# An antibody Fv against ribosome-binding factor A

An arginine on a helix of ribosome-binding factor A, from Planctomycetota, lies at the centre of this site, where both antibody chains meet it. All structures and binding effects here come from computation, with no laboratory measurements behind them.

Target: MRRRSLQIASNIQRELQNRLARGLSDPRIKGLITVTRVELSDDLKHAKAFISVMPDQHAKLTMHGLTSATGKLRREVMDRIHIKEMPTLRFVYDEGHKAQMEVMALLEKDRQQREERQPSDAEDPEA

Starting Fv: VH: EVQLQESGPSLVKPSQTLSLTCSVTGDSMSNGFYNWIRKFPGNKLEYMGYIFGETSHYYNPSLKSRISITRDTSKNQYYLQLNSVTTEDTATYYCARSRLRTDKRYWGQGTTLTVSS VL: DVLMTQTPLSLPVSLGDQASISCRSSQSLVDSDGDTDLEWYLQKPGQSPKLLIYKASNRYSGVPDRFSGSGSGTDFTLKISRVEAEDLGVYYCFQNEFEPFTFGAGTKLELK

Modelled complex:
Amino acid sequence: MRRRSLQIASNIQRELQNRLARGLSDPRIKGLITVTRVELSDDLKHAKAFISVMPDQHAKLTMHGLTSATGKLRREVMDRIHIKEMPTLRFVYDEGHKAQMEVMALLEKDRQQREERQPSDAEDPEA
Amino acid sequence: EVQLQESGPSLVKPSQTLSLTCSVTGDSMSNGFYNWIRKFPGNKLEYMGYIFGETSHYYNPSLKSRISITRDTSKNQYYLQLNSVTTEDTATYYCARSRLRTDKRYWGQGTTLTVSS
Amino acid sequence: DVLMTQTPLSLPVSLGDQASISCRSSQSLVDSDGDTDLEWYLQKPGQSPKLLIYKASNRYSGVPDRFSGSGSGTDFTLKISRVEAEDLGVYYCFQNEFEPFTFGAGTKLELK
């Protein structure tokens, strides 16, 4: 059922994000880690969790660390959600979200450069 | 108190399917990991896999498609099936329970199964 | 798979001796909460394995204080300060951080 598949994916994404926010002790895992989406296979037995890592320099090692921790993370998530069959879990780097975050960072850098050229405007109540 | 007890045949022929039952008493099977472990002649221990909840499972890749772990909620039992056995599957088989949020560990007494012609 | 290397494989002792058993994992066993997912089991003849130490250093309920576990990351030690006859058997280290969970090969503690 399509609605059930979306509910399961959303629950996995939420619990996985909550767990990753507490941090992991593997020294390869660094940066701000976001679970951008979870995709389930048609038979609901396999889940891909798409991962964004910020800043990007941490992404490669973080993905290796998450892959090593997959079994642990799957056990923790299934202990918290109520589903008949917990899918297998695989982490995939989110290339699309990476591109979006890079654009946002460039826009923020450009905004900061404009503000540095006109810092008095930022403190002016009329602005 | 939680107790686990293995049962099943003591002898299986090569190429057949090994089937064992673990009966759980003293607690419900919900919210726990129900494991199978075996000890080979020579005292080597191998973790085989678990079932959690209704049908969530994990299997050791060394056993691949030969292993199946299932449960029967109404009987408070869980089961091991191992297909296409060889003499290398001769071992003492243990069922065991663990949970993530406690350090309580419960083991059955073990059942020895021999694979021989 | 995480390889668990135990040494020695056989440890002859006299009663009252201190015994020390080493376990090395091929990967760090520190979990996300900072705990170390390493356990020590004793299996006496004719019995199932019994948990002695969990999370590297915590004694399980009912385990005498002559047993202590220590170690960090990849190197772990089980010590028995004064070996008693009831301590004889095979000791296993076990990691439950990474699937498949793996045991060391065992250390047989036996009388000289």

That arginine is Arg75, and its helix also presents Lys72, Arg74, Glu76, Met78 and Asp79. Antibody residues are marked heavy or light and numbered sequentially along each chain; unmarked residues belong to the target.

## Heavy F52H and light S32T

Heavy Phe52 rests against Met78 and Asp79, while light Ser32 hydrogen-bonds to Arg19 and touches Leu24. What do histidine and threonine do in their places?

Predicted affinity rises, and the pair becomes the current lead. The histidine keeps Met78 and hydrogen-bonds to Asp79. The threonine packs against Leu24, Lys72 and Leu73, with hydrogen bonds to Glu76 and, through its backbone, Arg19 and Ser25. Both combine packing with polar bonding, so either may be responsible.

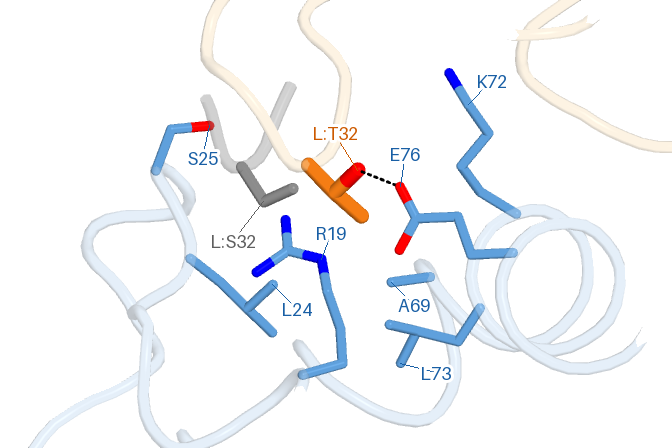
Light S32T near Arg19, Leu24, Lys72 and Glu76, with the old side chain gray, the new one orange and target residues blue. The close-ups each come from a single predicted structure, whose polar contacts are dashed; a bond that most other predictions lack is treated as absent in the text.

## Light V30H and T32M

Light Val30 only grazes Ser25, whereas light Thr32 reaches from that loop to the helix. How do larger side chains fare?

Predicted affinity falls. The histidine meets Asp26, but methionine retains only packing against Arg19 and Leu24. Losing threonine's hydrogen bonds is a plausible cause, though the substitutions are not separated.

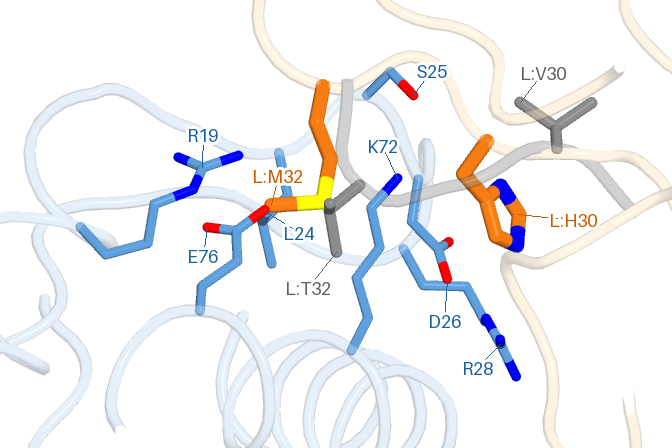
Light T32M and V30H near Arg19, Leu24, Ser25 and Asp26.

## Heavy F33W and light D31E

Heavy Phe33 lies against Arg75 and Met78; light Asp31 pairs with Lys72 and bonds to Ser25 through its backbone. What if both grow while keeping their chemistry?

Predicted affinity falls steeply, and the complex cannot be modelled reliably. Either position may lack room.

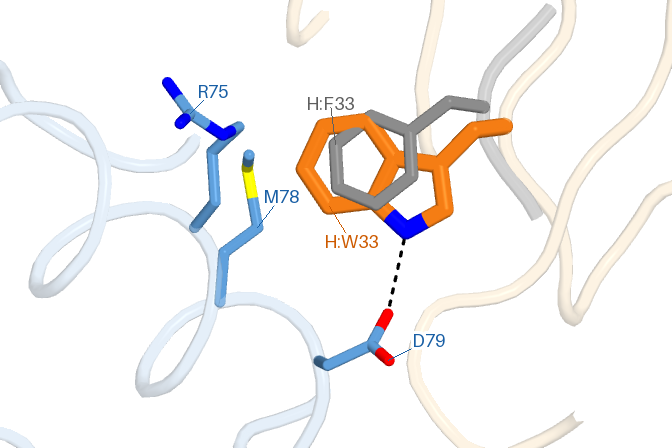
Heavy F33W beside Arg75, Met78 and Asp79.

## Heavy K104E

Heavy Lys104, in CDR-H3, has no lasting contact with the target. Does reversing its charge matter?

Predicted affinity rises, and the substitution joins the lead. The glutamate makes no steady contact either, but heavy Arg101 gains a salt bridge to Asp79 and packs against Arg80. The effect is presumably indirect, through loop shape or less positive charge facing a basic site.

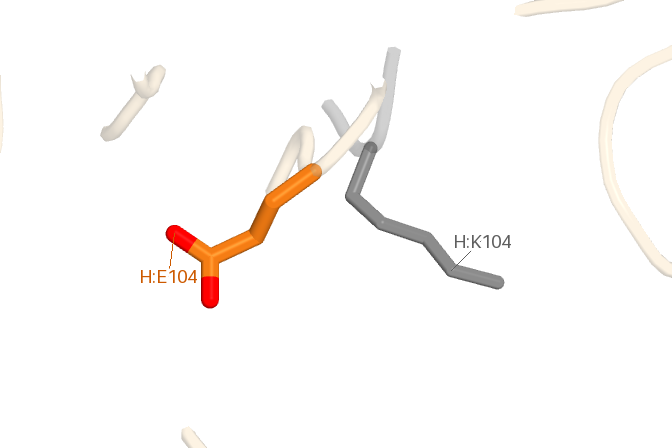
Heavy K104E, with no target residue close enough to draw.

## Heavy E54R and light D37F

Heavy Glu54 leans on Lys84, and light Asp37 forms a salt bridge with Lys72. What follows when both acids go?

The result is a large fall in predicted affinity. Arginine still touches Lys84, while phenylalanine scarcely reaches Lys72. The lost bridge and the added positive charge could each contribute.

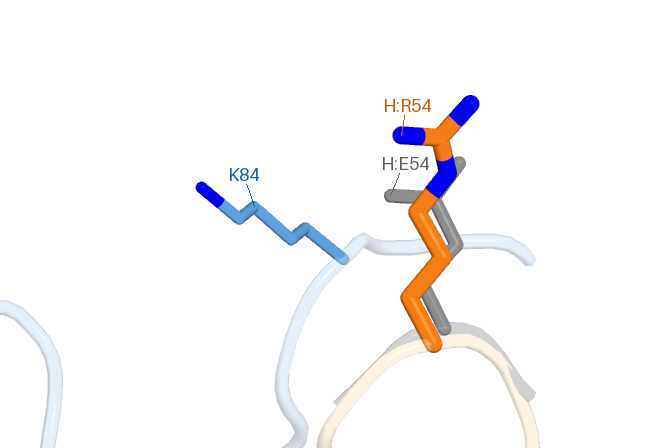
Heavy E54R beside Lys84.

## Heavy T55H and light E99H

Heavy Thr55 hydrogen-bonds to the Lys84 backbone and to Glu85, and light Glu99 lies along Arg75 in a salt bridge. Can histidines stand in?

Predicted affinity falls sharply, leaving no trustworthy binding geometry. Histidine lacks the negative charge that suits Arg75, though the heavy-chain substitution may share the blame.

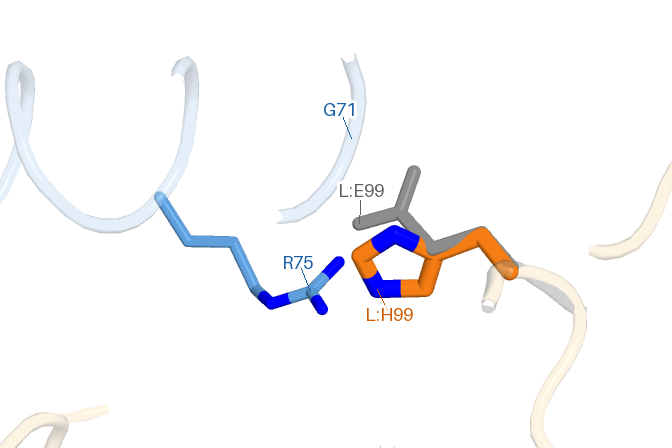
Light E99H laid onto the earlier design's pose, near Gly71 and Arg75.

## Light D33G

Light Asp33 forms salt bridges with Arg19 and Arg22 but sits near the like-charged Glu76. What does removing its side chain do?

Predicted affinity falls. Glycine holds no steady contact, and although the heavy chain finds new contacts with Asp79, it loses its salt bridge there and its hydrogen bonds to Arg74. The aspartate's attractions apparently outweigh its repulsion.

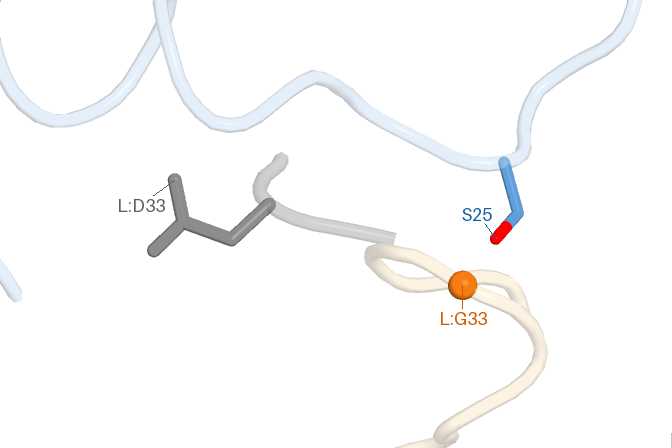
Light D33G near Ser25, with the old binder laid onto the new pose.

## Heavy Y50N

Heavy Tyr50 hydrogen-bonds to Arg74 and packs against Arg75 and Met78. Can a smaller polar residue do that job?

Predicted affinity falls a long way, and the docking becomes uncertain. Asparagine can hydrogen-bond, but probably lacks the ring's reach and packing surface.

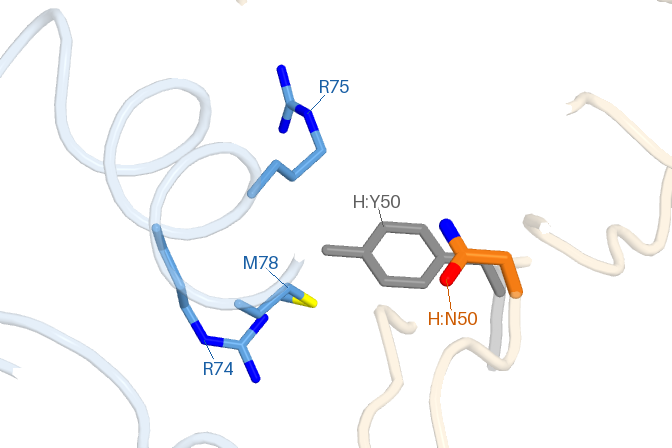
Heavy Y50N laid onto the earlier design's pose, near Arg74, Arg75 and Met78.

## Light G34S

Light Gly34 just brushes Ser25. What does a small side chain change here?

It brings a steep fall in predicted affinity. Serine finds no stable partner, and light Thr32 loses its backbone bonds to Arg19 and Ser25 and its contact with Leu73. CDR-L1 may need a backbone shape that glycine adopts most easily.

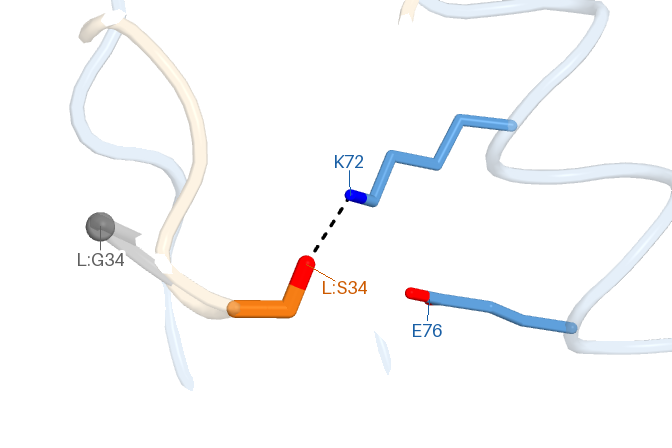
Light G34S near Lys72 and Glu76, with the old binder laid onto the new pose.

## Heavy L100R

Heavy Leu100 packs among Lys72, Arg75, Glu76 and Asp79. How does arginine fit these mixed charges?

Predicted affinity falls markedly. Arginine forms salt bridges with Glu76 and Asp79 but sits close to Lys72 and Arg75, and heavy Arg101 loses its own bridge to Asp79. Repulsion and competition probably outweigh the new pairings.

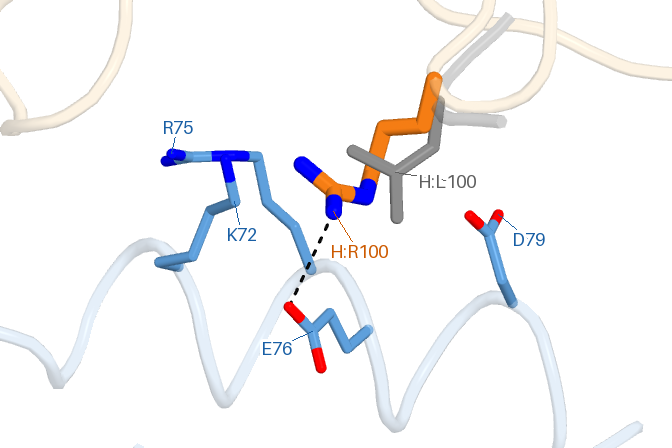
Heavy L100R among Lys72, Arg75, Glu76 and Asp79.

## Light E97L

Light Glu97 has a salt bridge to Lys72 and a backbone hydrogen bond to Arg75. What happens with a hydrophobic residue instead?

Predicted affinity rises, so this trial supplies the new lead. Leucine keeps the backbone bond and packs against Lys72. With light Asp31 and Asp37 already pairing with that lysine, covering its hydrocarbon stem may be worth more than another acid.

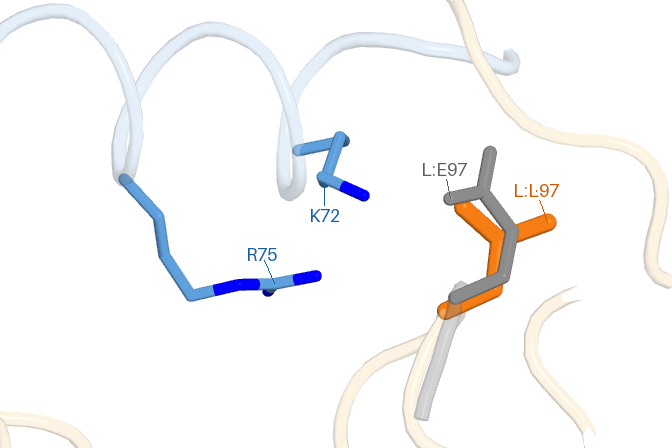
Light E97L beside Lys72 and Arg75.

## Light E99S

Light Glu99 both packs against Arg75 and pairs with its charge. How does serine compare?

Predicted affinity falls greatly, and no dependable arrangement of the complex emerges. Short and neutral, serine probably replaces neither interaction.

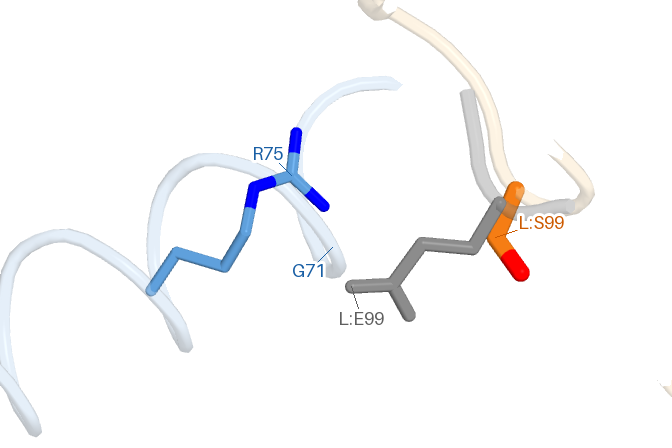
Light E99S laid onto the earlier design's pose, near Gly71 and Arg75.

## Heavy L100G and light D33S

Heavy Leu100 covers Arg75, Glu76 and Asp79, while light Asp33 pairs with Arg19 near Glu76. What comes of shrinking both?

Together they cause a large fall in predicted affinity. Glycine hardly meets Asp79, and serine trades the Arg19 salt bridge for a hydrogen bond. Lost packing and lost charge may both count.

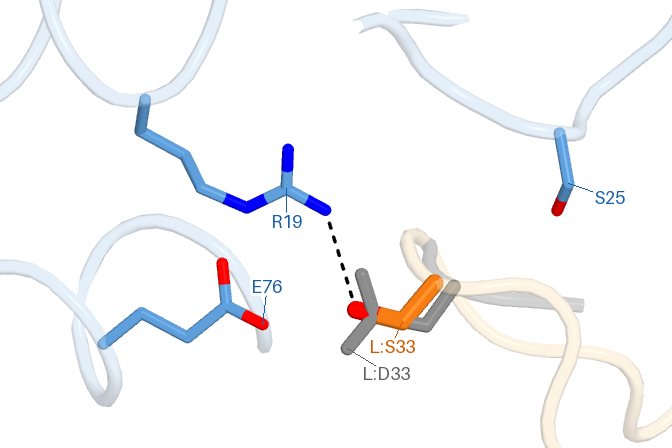
Light D33S near Arg19, Ser25 and Glu76.

## Heavy Y50S and R101A

Heavy Tyr50 touches Arg74, Arg75 and Met78, and heavy Arg101 pairs with Asp79 while lying against the like-charged Arg80. How do small replacements perform?

Predicted affinity falls sharply, with the Fv's placement left in doubt. Losing the tyrosine could suffice, as Y50N suggests, so the arginine's share is unknown.

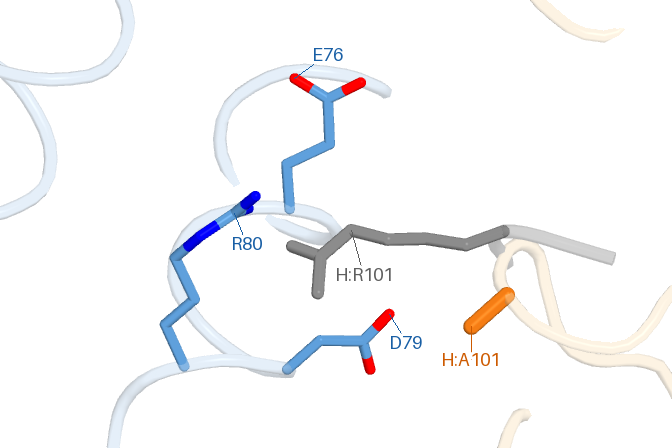
Heavy R101A near Glu76, Asp79 and Arg80.

## Heavy L100A

Heavy Leu100 lies across Arg75, Glu76 and Asp79. What if it stays nonpolar but gets shorter?

Again predicted affinity falls steeply. Alanine makes only a backbone hydrogen bond to Asp79. Taken with the arginine and glycine trials, this suggests a need for uncharged bulk.

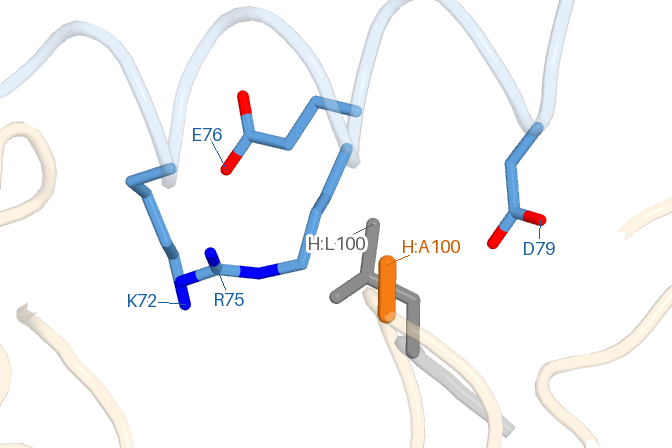
Heavy L100A near Lys72, Arg75, Glu76 and Asp79.

## Light E99L

Light Glu99 runs alongside Arg75 and forms a salt bridge with it. Does leucine behave here as it does at light position 97?

Predicted affinity falls heavily, and the modelled complex is unreliable. Since serine fares similarly, the negative charge is probably what matters.

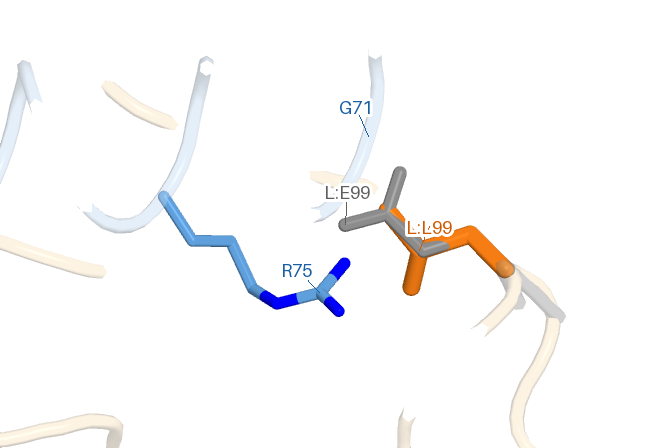
Light E99L laid onto the earlier design's pose, near Gly71 and Arg75.

## The resulting design

The best design carries heavy F52H and K104E with light S32T and E97L. Its predicted affinity is far above the start's, and its interface is modelled with confidence.

Final Fv: VH: EVQLQESGPSLVKPSQTLSLTCSVTGDSMSNGFYNWIRKFPGNKLEYMGYIHGETSHYYNPSLKSRISITRDTSKNQYYLQLNSVTTEDTATYYCARSRLRTDERYWGQGTTLTVSS VL: DVLMTQTPLSLPVSLGDQASISCRSSQSLVDTDGDTDLEWYLQKPGQSPKLLIYKASNRYSGVPDRFSGSGSGTDFTLKISRVEAEDLGVYYCFQNLFEPFTFGAGTKLELK

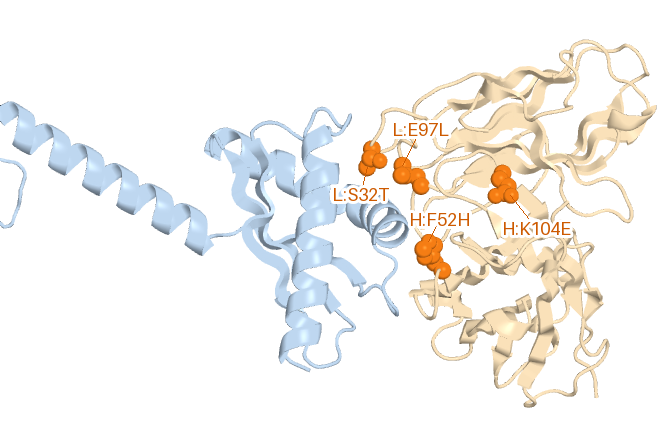
The whole final complex, with the target pale blue, the binder pale orange and side chains that differ from the start as orange spheres.

## What this target wants

Around Arg75, the predictions favor an acid at light 99, a tyrosine ring at heavy 50 and leucine's uncharged bulk at heavy 100. Against Lys72 they prefer leucine at light 97, in a design that keeps light Asp31 and Asp37. In CDR-L1 they favor an acid at light 33, facing Arg19, and glycine at light 34. Heavy His52 and light Thr32, which both pack and hydrogen-bond, are supported as a pair, while heavy Glu104 appears to help from outside the interface.

The predictions argue against neutralizing light Glu99, shrinking heavy Tyr50 or Leu100, putting positive charge at heavy 100, or giving light Gly34 a side chain.